# Mutating a minibinder against a Roadblock/LAMTOR2 domain protein

The target is a Roadblock/LAMTOR2 domain-containing protein from Caballeronia.

Target sequence: MTINSEVASEPQESPPESLRTLAAHLERALDAGRNVVLMRRDAESFSVCLGNPENEDDKLKSLGTLTASTVNEILESTRAGANRLSVGDEEYRFFRSFTQIDNVGAVVFAPA

Starting binder sequence: PSMEEILEIIRKAFKKANEVFKKNPGLAKKFADKAMEIFKKLNLKKETLEKILDLGNRLFFFFGFEMSEEKKKEYIKVLKFLKKQVEEAN

The predicted pose of the binder on its target:
């Protein structure tokens, strides 16, 4: 598939609810010195957790759930590795990566 | 090898593991071991290995929950092997 290099920068006049949700969790992760971790619960939902998955002794703290649709939107609006996300007047820098935690697939958003 | 060819190798390995897991759980280990041999022989550049690892973790994130625990363990062995290859690449 050919990527058109002339595609205009992504228009972001107002951030979608999914990105506002991610930003809110990133703020909580920053305050706690942890990462945002999304782990699938079932076909329709994911758990949102705070934790440091690189530290096996650090237990994940559940913050709630997100629908699979919301998680898919977040993944479509972010990229692997380094990200810069503008929500309102705030800019969030984070590193996105996929991993496994206790044999469960996870995506990690680590504040930069 | 092209990125598409590498991605196809991963897709084929996952598909074969799932088909064999349904019929012969003992053979699932042999297919996981073979996938690890293929990655080892490809002698891929670090950047390509990183992309393959990212794809493998992403596929597990989306589809791994449907796998039996035994299949999950075998798939994760492949991902951990690939992570080691990324870390050892210059």
């Amino acid at each position: 598939m050919t990527i058109n290099s002339e595609v205009a920068s992504e228009p972001q006049e107002s951030p979608p609810e999914s990105l506002r949700t991610l930003a809110a969790h990133l703020e909580r992760a920053l305050d706690a010195g942890r990462n945002v971790v999304l782990m699938r619960r079932d076909a329709e939902s994911f758990s949102v957790c705070l934790g440091n998955p690189e530290n096996e002794d650090d237990k994940l703290k559940s913050l709630g759930t997100l629908t699979a649709s919301t998680v898919n939107e977040i993944l479509e609006s972010t990229r692997a590795g380094a990200n810069r996300l503008s929500v309102g007047d705030e800019e969030y820098r984070f590193f996105r990566s996929f991993t496994q935690i206790d044999n469960v697939g996870a995506v990690v958003f680590a504040p930069a | 090898p092209s990125m598409e060819e590498i991605l196809e190798i991963i897709r084929k390995a996952f598909k074969k593991a799932n088909e064999v897991f349904k019929k012969n759980p003992g053979l699932a280990k042999k297919f996981a071991d073979k996938a690890m041999e293929i990655f080892k022989k490809l002698n891929l550049k670090k950047e390509t290995l990183e992309k393959i690892l990212d794809l493998g973790n992403r596929l597990f994130f989306f589809f791994g929950f449907e796998m039996s625990e035994e299949k999950k363990k075998e798939y994760i062995k492949v991902l951990k092997f690939l992570k080691k290859q990324v870390e050892e690449a210059n």

All structures and binding effects described here are predicted by computation, not measured.

## Helix 3 and the target's strands

Does Phe61Asn raise predicted binding over the starting binder, which serves as the reference?

Prediction: It doesn't; it lowers it sharply. In helix 3 of the binder, Phe61 nestles among the target's strand residues Phe46, Phe98, Gly105, Ala106 and Val107 and its helix residues Val71 and Leu75. Asparagine gives no reliable bound structure, probably because a small polar amide suits this hydrophobic pocket poorly.

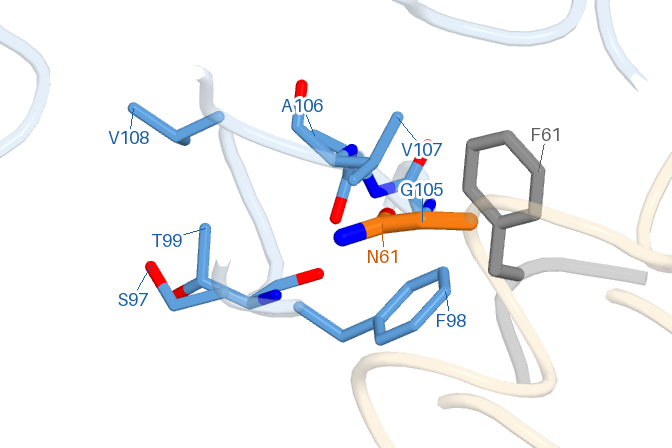
Phe61Asn laid onto the reference pose, with the old side chain gray, the new one orange and target residues, including Phe98 and Val107, blue. Dashes in these pictures mark polar contacts in a single prediction; the text follows the consensus of the predictions, so the two can differ.

Might the Phe61His design be expected to bind the target more poorly?

Prediction: Yes, much poorer binding is expected. Histidine keeps a flat ring where phenylalanine meets the target's Phe46 and Phe98, yet the binder cannot be placed with confidence. A ring alone seems insufficient, perhaps because burying its nitrogens without hydrogen-bond partners is costly.

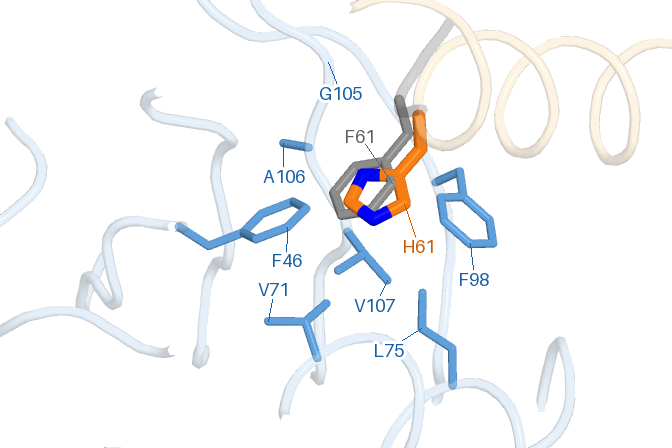
Phe61His laid onto the reference pose, among the target's Phe46, Leu75 and Phe98.

With Asn57Gln and Phe65Pro together, would the modelled binder hold the target more firmly?

Prediction: No, less firmly. In the reference, the binder's Asn57 hydrogen-bonds to the target's Phe98 backbone and to Gln100, while its Phe65 rests against the target's Arg40, Asp42 and Ala43. The new contacts are uncertain. Glutamine may place its amide too far out and proline may distort helix 3, but their effects cannot be separated.

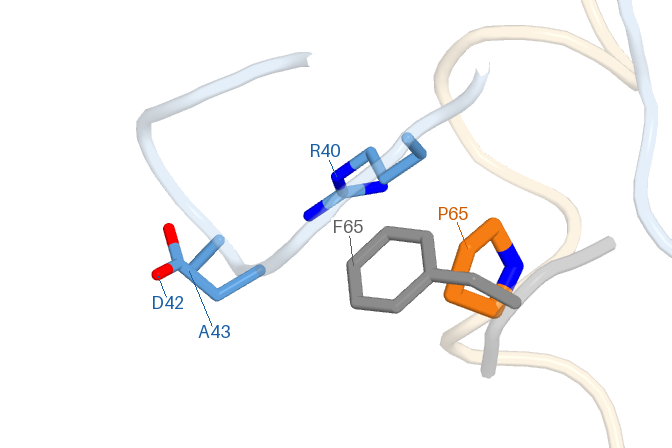
Phe65Pro beside the target's Arg40, Asp42 and Ala43.

Is it true that the Asn57His design is predicted to bind more poorly than the reference?

Prediction: No, binding is comparable. Histidine preserves the hydrogen bond to the target's Phe98 backbone and the packing against that residue, trading the Gln100 bond for contact with Thr99. It appears to be an adequate substitute, and the reference keeps Asn57.

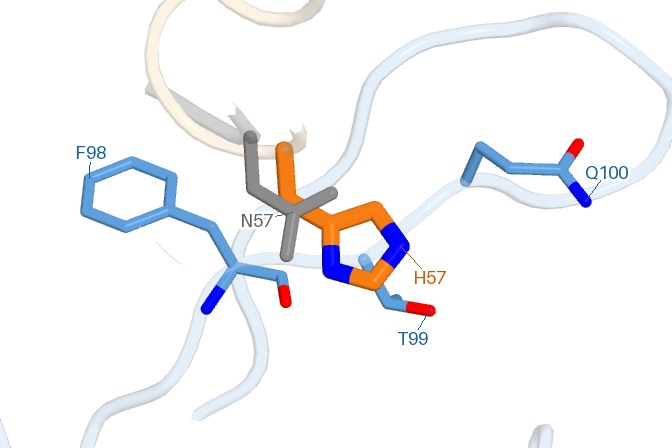
Asn57His beside the target's Phe98, Thr99 and Gln100.

Does Phe65Ala improve or worsen computed binding?

Prediction: Neither; it looks neutral. Alanine still touches the target's Arg40 but not Asp42 or Ala43, so the large ring seems dispensable. Elsewhere, the binder's Asp54 and Arg58 gain salt bridges to the target's Arg96 and Glu76 respectively, while its Asn57 loses the Phe98 backbone bond. These gains and losses may cancel.

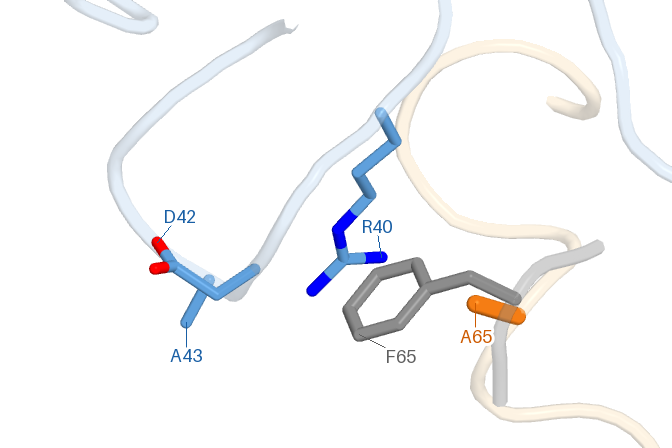
Phe65Ala with the target's Arg40, Asp42 and Ala43.

Does Asp54Asn raise predicted binding?

Prediction: It doesn't; binding is flat. In the reference, Asp54 of binder helix 3 only grazes the target's Ala80 and Phe98, and asparagine makes no lasting contact. With no salt bridge here in this pose, removing the charge apparently costs little.

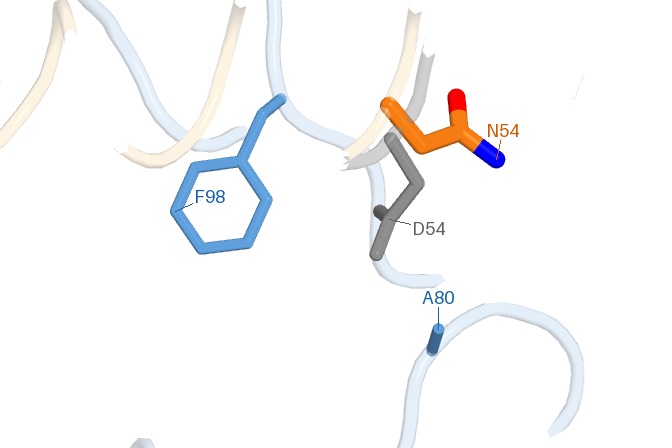
Asp54Asn near the target's Ala80 and Phe98.

Might Phe61Gln be expected to weaken binding?

Prediction: Yes, and by a wide margin. The ring's packing against the target's Phe46, Phe98 and Val107 gives way to an uncertain pose. Glutamine reaches farther than asparagine yet also fares badly, which suggests that polarity matters more than length.

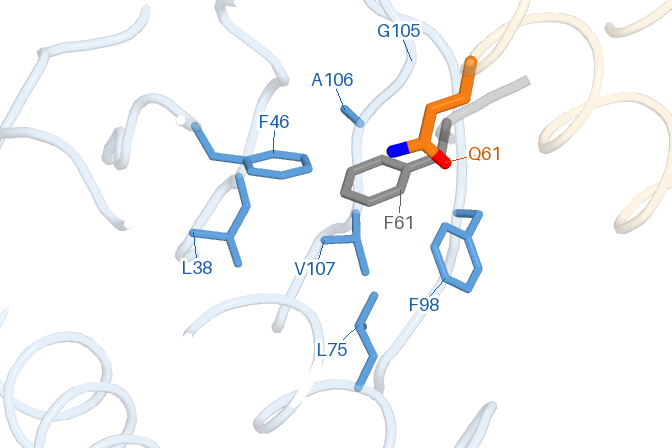
Phe61Gln laid onto the reference pose, among the target's Phe46, Phe98 and Val107.

With Asn57Thr, would the modelled binder grip more firmly?

Prediction: No, less firmly. No dependable pose emerges to show what replaces asparagine's hydrogen bonds to the target's Phe98 and Gln100. Threonine branches close to the backbone, so it may reach that strand poorly or sit awkwardly in the helix.

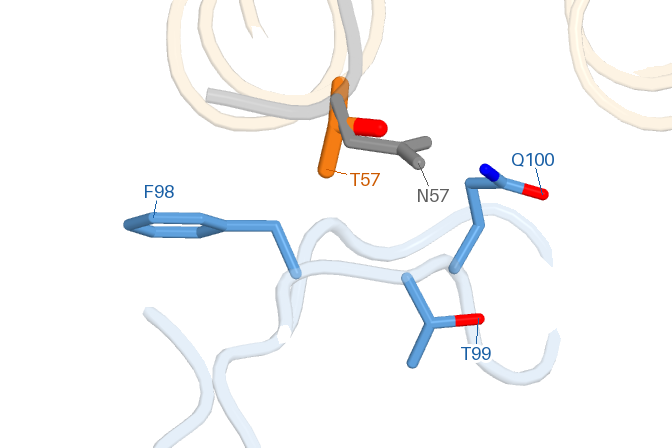
Asn57Thr laid onto the reference pose, beside the target's Phe98, Thr99 and Gln100.

## The target's Asn103 loop and the pocket's surroundings

Is it true that Lys72Glu weakens predicted binding?

Prediction: No, binding is comparable. Lys72 in binder helix 4 just brushes the target's loop residue Asn103, and glutamate does the same. Reversing a charge beside this neutral residue seems unimportant, although the binder's Phe61 loses contact with the target's Gly105.

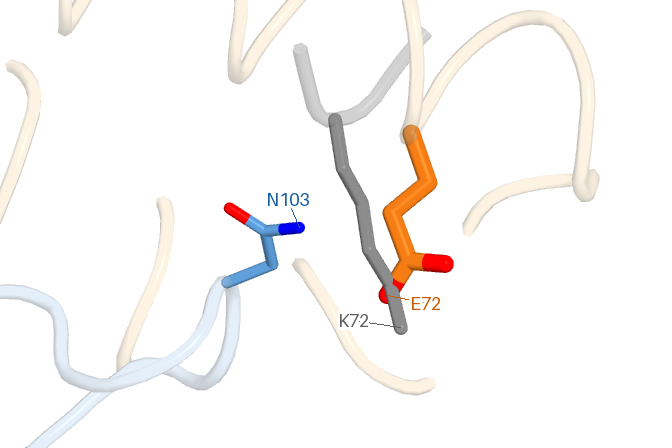
Lys72Glu near the target's Asn103.

Do Phe62Leu and Phe65Met together improve or worsen computed binding?

Prediction: They worsen it. The binder gives up rings that lie against the target's Leu75 and the patch around Arg40, and its placement becomes unreliable. Since position 65 tolerates alanine, suspicion falls on the loss of Phe62, but neither mutation is tested alone.

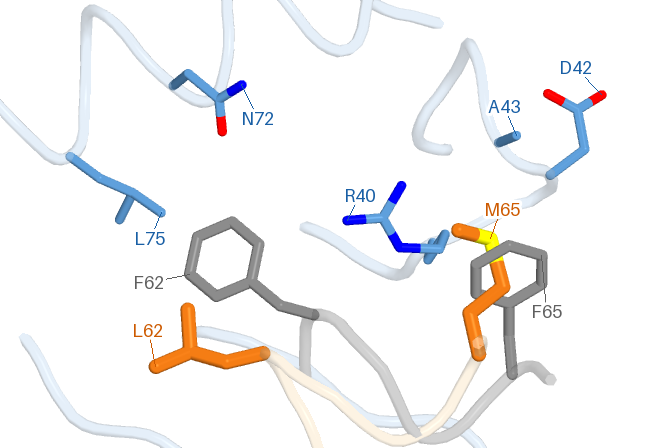
Phe62Leu and Phe65Met with target residues including Arg40, Asn72 and Leu75.

Does Asn57Tyr raise predicted binding?

Prediction: It doesn't; binding is level. Tyrosine lies along the target's Phe98, Thr99 and Gln100 without asparagine's hydrogen bonds. Broader packing may compensate, so those bonds do not appear essential.

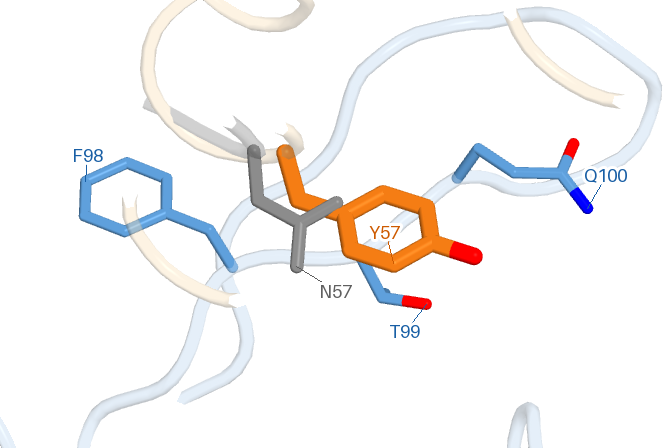
Asn57Tyr beside the target's Phe98, Thr99 and Gln100.

Might the Phe60Pro design be expected to bind more poorly?

Prediction: Yes, far more poorly. The binder's Phe60 covers the target's Gln100, Asn103, Val104 and Gly105, whereas proline yields no trustworthy pose. Proline both removes the aromatic surface and lacks the backbone hydrogen that helps hold a helix together; either could be responsible.

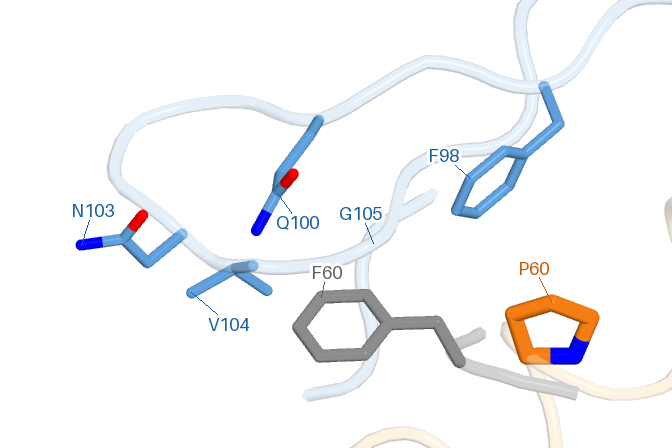
Phe60Pro laid onto the reference pose, near the target's Gln100, Asn103 and Gly105.

With Lys72Asn, would the modelled binder hold on more firmly?

Prediction: No, about as firmly as before. Like lysine and glutamate, asparagine only skims the target's Asn103. Positive, negative and neutral side chains all seem acceptable at this edge position, and the starting binder remains the reference.

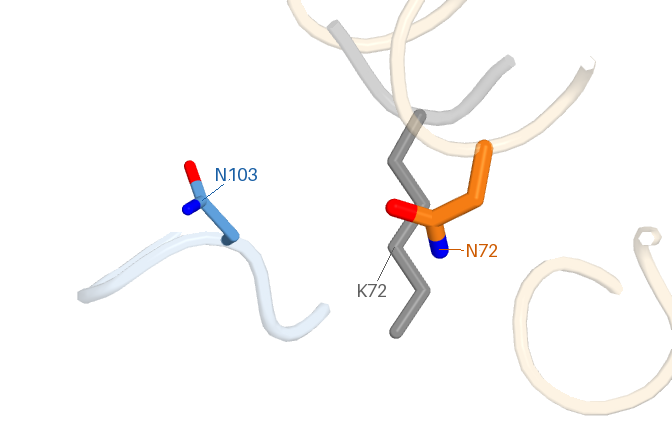
Lys72Asn near the target's Asn103.

## The hydrophobic pocket and the binder's periphery

Is it true that the Phe61Leu design is predicted to bind more poorly than the reference?

Prediction: No, it should bind far more strongly, and it becomes the reference. Leucine keeps contact with the target's Phe46, Phe98, Ala106 and Val107 but leaves Val71, Leu75 and Gly105. The binder's Asp54 now forms a salt bridge with the target's Arg96, and its Arg58 lies against the target's Leu75 and pairs with Glu76. The binder's Asn57 loses its bond to the target backbone, and its Phe60 and Phe65 shed some packing.

A smaller side chain that is still hydrophobic may let helix 3 settle more comfortably. The same salt bridges appear with the neutral Phe65Ala, so they are unlikely to explain the gain alone.

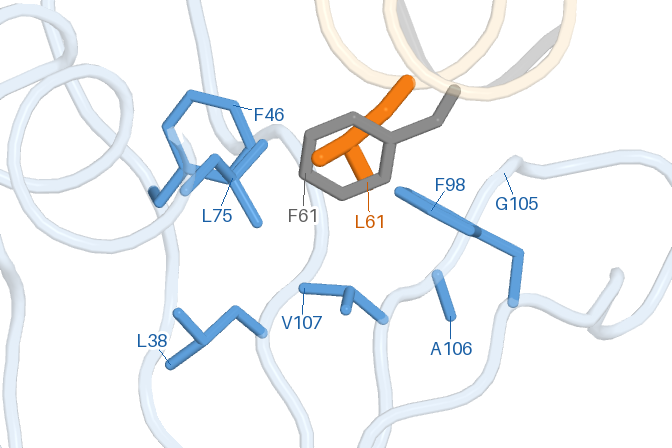
Phe61Leu among the target's Phe46, Phe98, Ala106 and Val107.

Do Gly56Lys and Lys71Phe together improve or worsen computed binding?

Prediction: They improve it, and both join Leu61 in the reference. Neither binder position, in helices 3 and 4 respectively, steadily touches the target before or after, and the binder's Phe60 loses contact with the target's Asn103. The contacts do not explain the gain. Replacing flexible glycine might steady helix 3, but neither mutation can be credited alone.

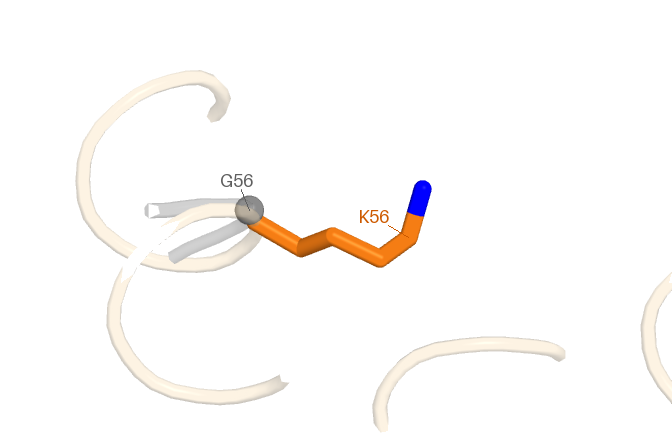
Gly56Lys, with no target residue close enough to draw.

Does Phe65Leu raise predicted binding?

Prediction: It doesn't; binding is flat. Leucine retains the ring's contact with the target's Arg40 and drops the one with Ala43. As with alanine, little seems to depend on the ring, though the reference keeps it.

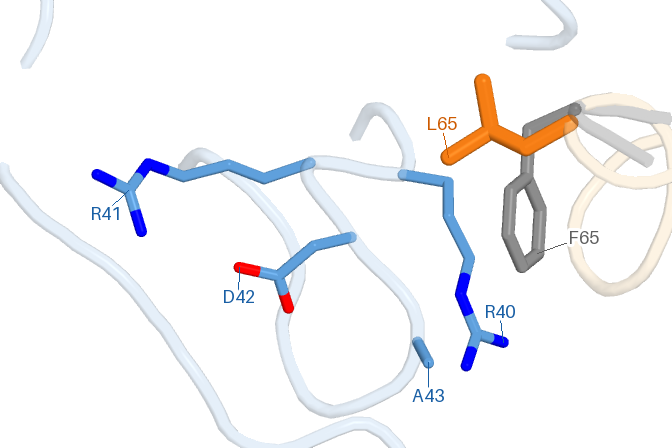
Phe65Leu beside the target's Arg40, Arg41, Asp42 and Ala43.

Might Met36Lys be expected to weaken binding?

Prediction: No; binding should be similar. Neither side chain at this position in binder helix 2 engages the target consistently, which may be why the added charge is tolerated. A new contact between the binder's Leu7 and the target's Asn72 brings no clear benefit, and the mutation is not kept.

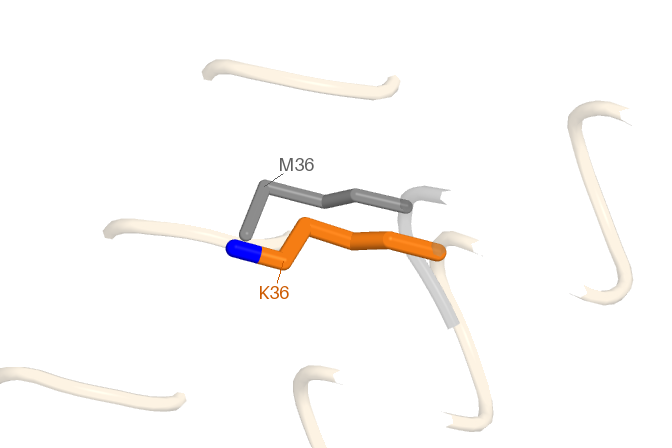
Met36Lys, with no target residue near enough to show.

With the reversion Leu61Phe, would the modelled binder hold the target more firmly?

Prediction: No, less firmly, so Leu61 stays. Phenylalanine adds the target's Leu38, Val71, Leu75 and Gly105 to leucine's contacts, and the binder's Asn57 regains its bond to the target backbone. However, the salt bridges to the target's Arg96 and Glu76 disappear. The larger ring touches more of the pocket yet seems to seat the helix less favorably.

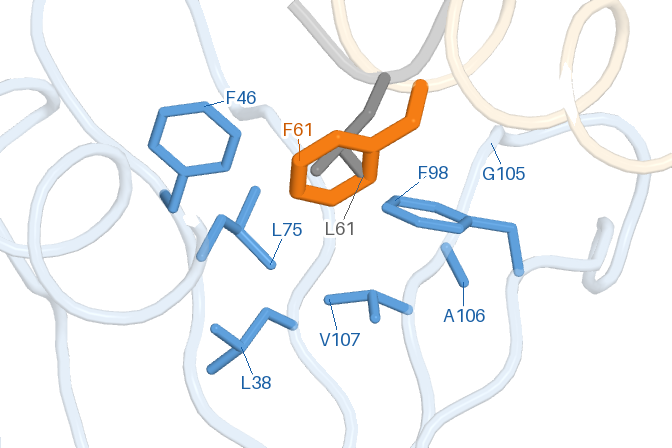
Leu61Phe among the target's Leu38, Phe46, Leu75 and Phe98.

Is it true that Lys73Met weakens predicted binding?

Prediction: No, binding is comparable, and the reference is unchanged. Lys73 in binder helix 4 makes only glancing contact with the target's Asn103, and methionine makes none that persists. A hydrophobic side chain apparently finds nothing to rest against here.

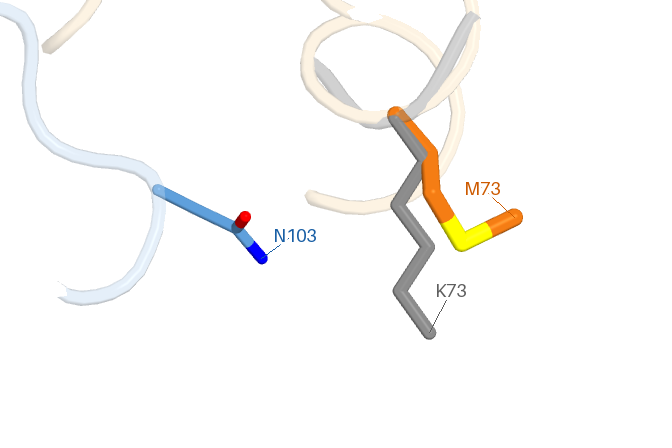
Lys73Met near the target's Asn103.

## The interface as a whole

The best design carries Gly56Lys, Phe61Leu and Lys71Phe. It has a confidently modelled interface and is predicted to bind far better than the starting binder.

Final binder sequence: PSMEEILEIIRKAFKKANEVFKKNPGLAKKFADKAMEIFKKLNLKKETLEKILDLKNRLFLFFGFEMSEEFKKEYIKVLKFLKKQVEEAN

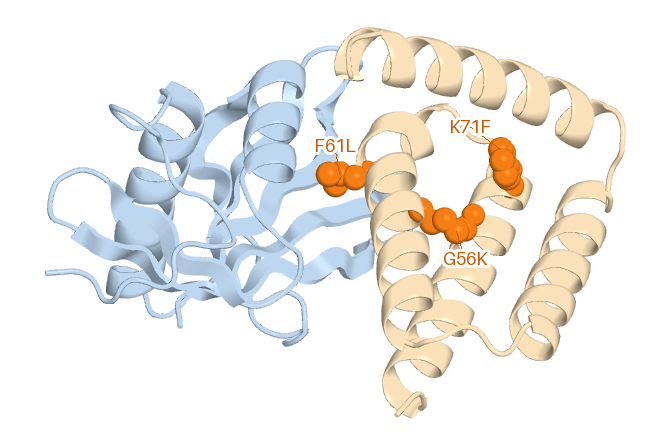
The final complex, with the target pale blue, the binder pale orange and side chains that differ from the start as orange spheres.

The predictions favor an interface carried by binder helix 3, with leucine at position 61 in the pocket formed by the target's Phe46, Phe98, Ala106 and Val107. Phenylalanine is second best among the residues tried there.

They also favor keeping the neighboring rings, although the evidence comes only from a proline mutation and a paired mutation. In the final design, the binder's Phe60 meets the target's Gln100 and Gly105. Its Phe62 packs against the target's Phe46, Ala68, Val71, Asn72 and Leu75 and makes a backbone hydrogen bond to Arg40. Around this core, the binder's acidic Asp54 and basic Arg58 complement the target's Arg96 and Glu76, and its hydrophobic Ile76 rests on the target's Gln100 and Asn103.

Other binder positions allow more freedom. In the starting background, position 57 accepts asparagine, histidine or tyrosine against the target's Phe98. Position 65 tolerates smaller nonpolar residues, and positions 36, 72 and 73 are indifferent to the mutations tried. The predictions argue against threonine at 57 and the pairs Asn57Gln with Phe65Pro and Phe62Leu with Phe65Met, and most strongly against proline at 60 or a polar side chain at 61.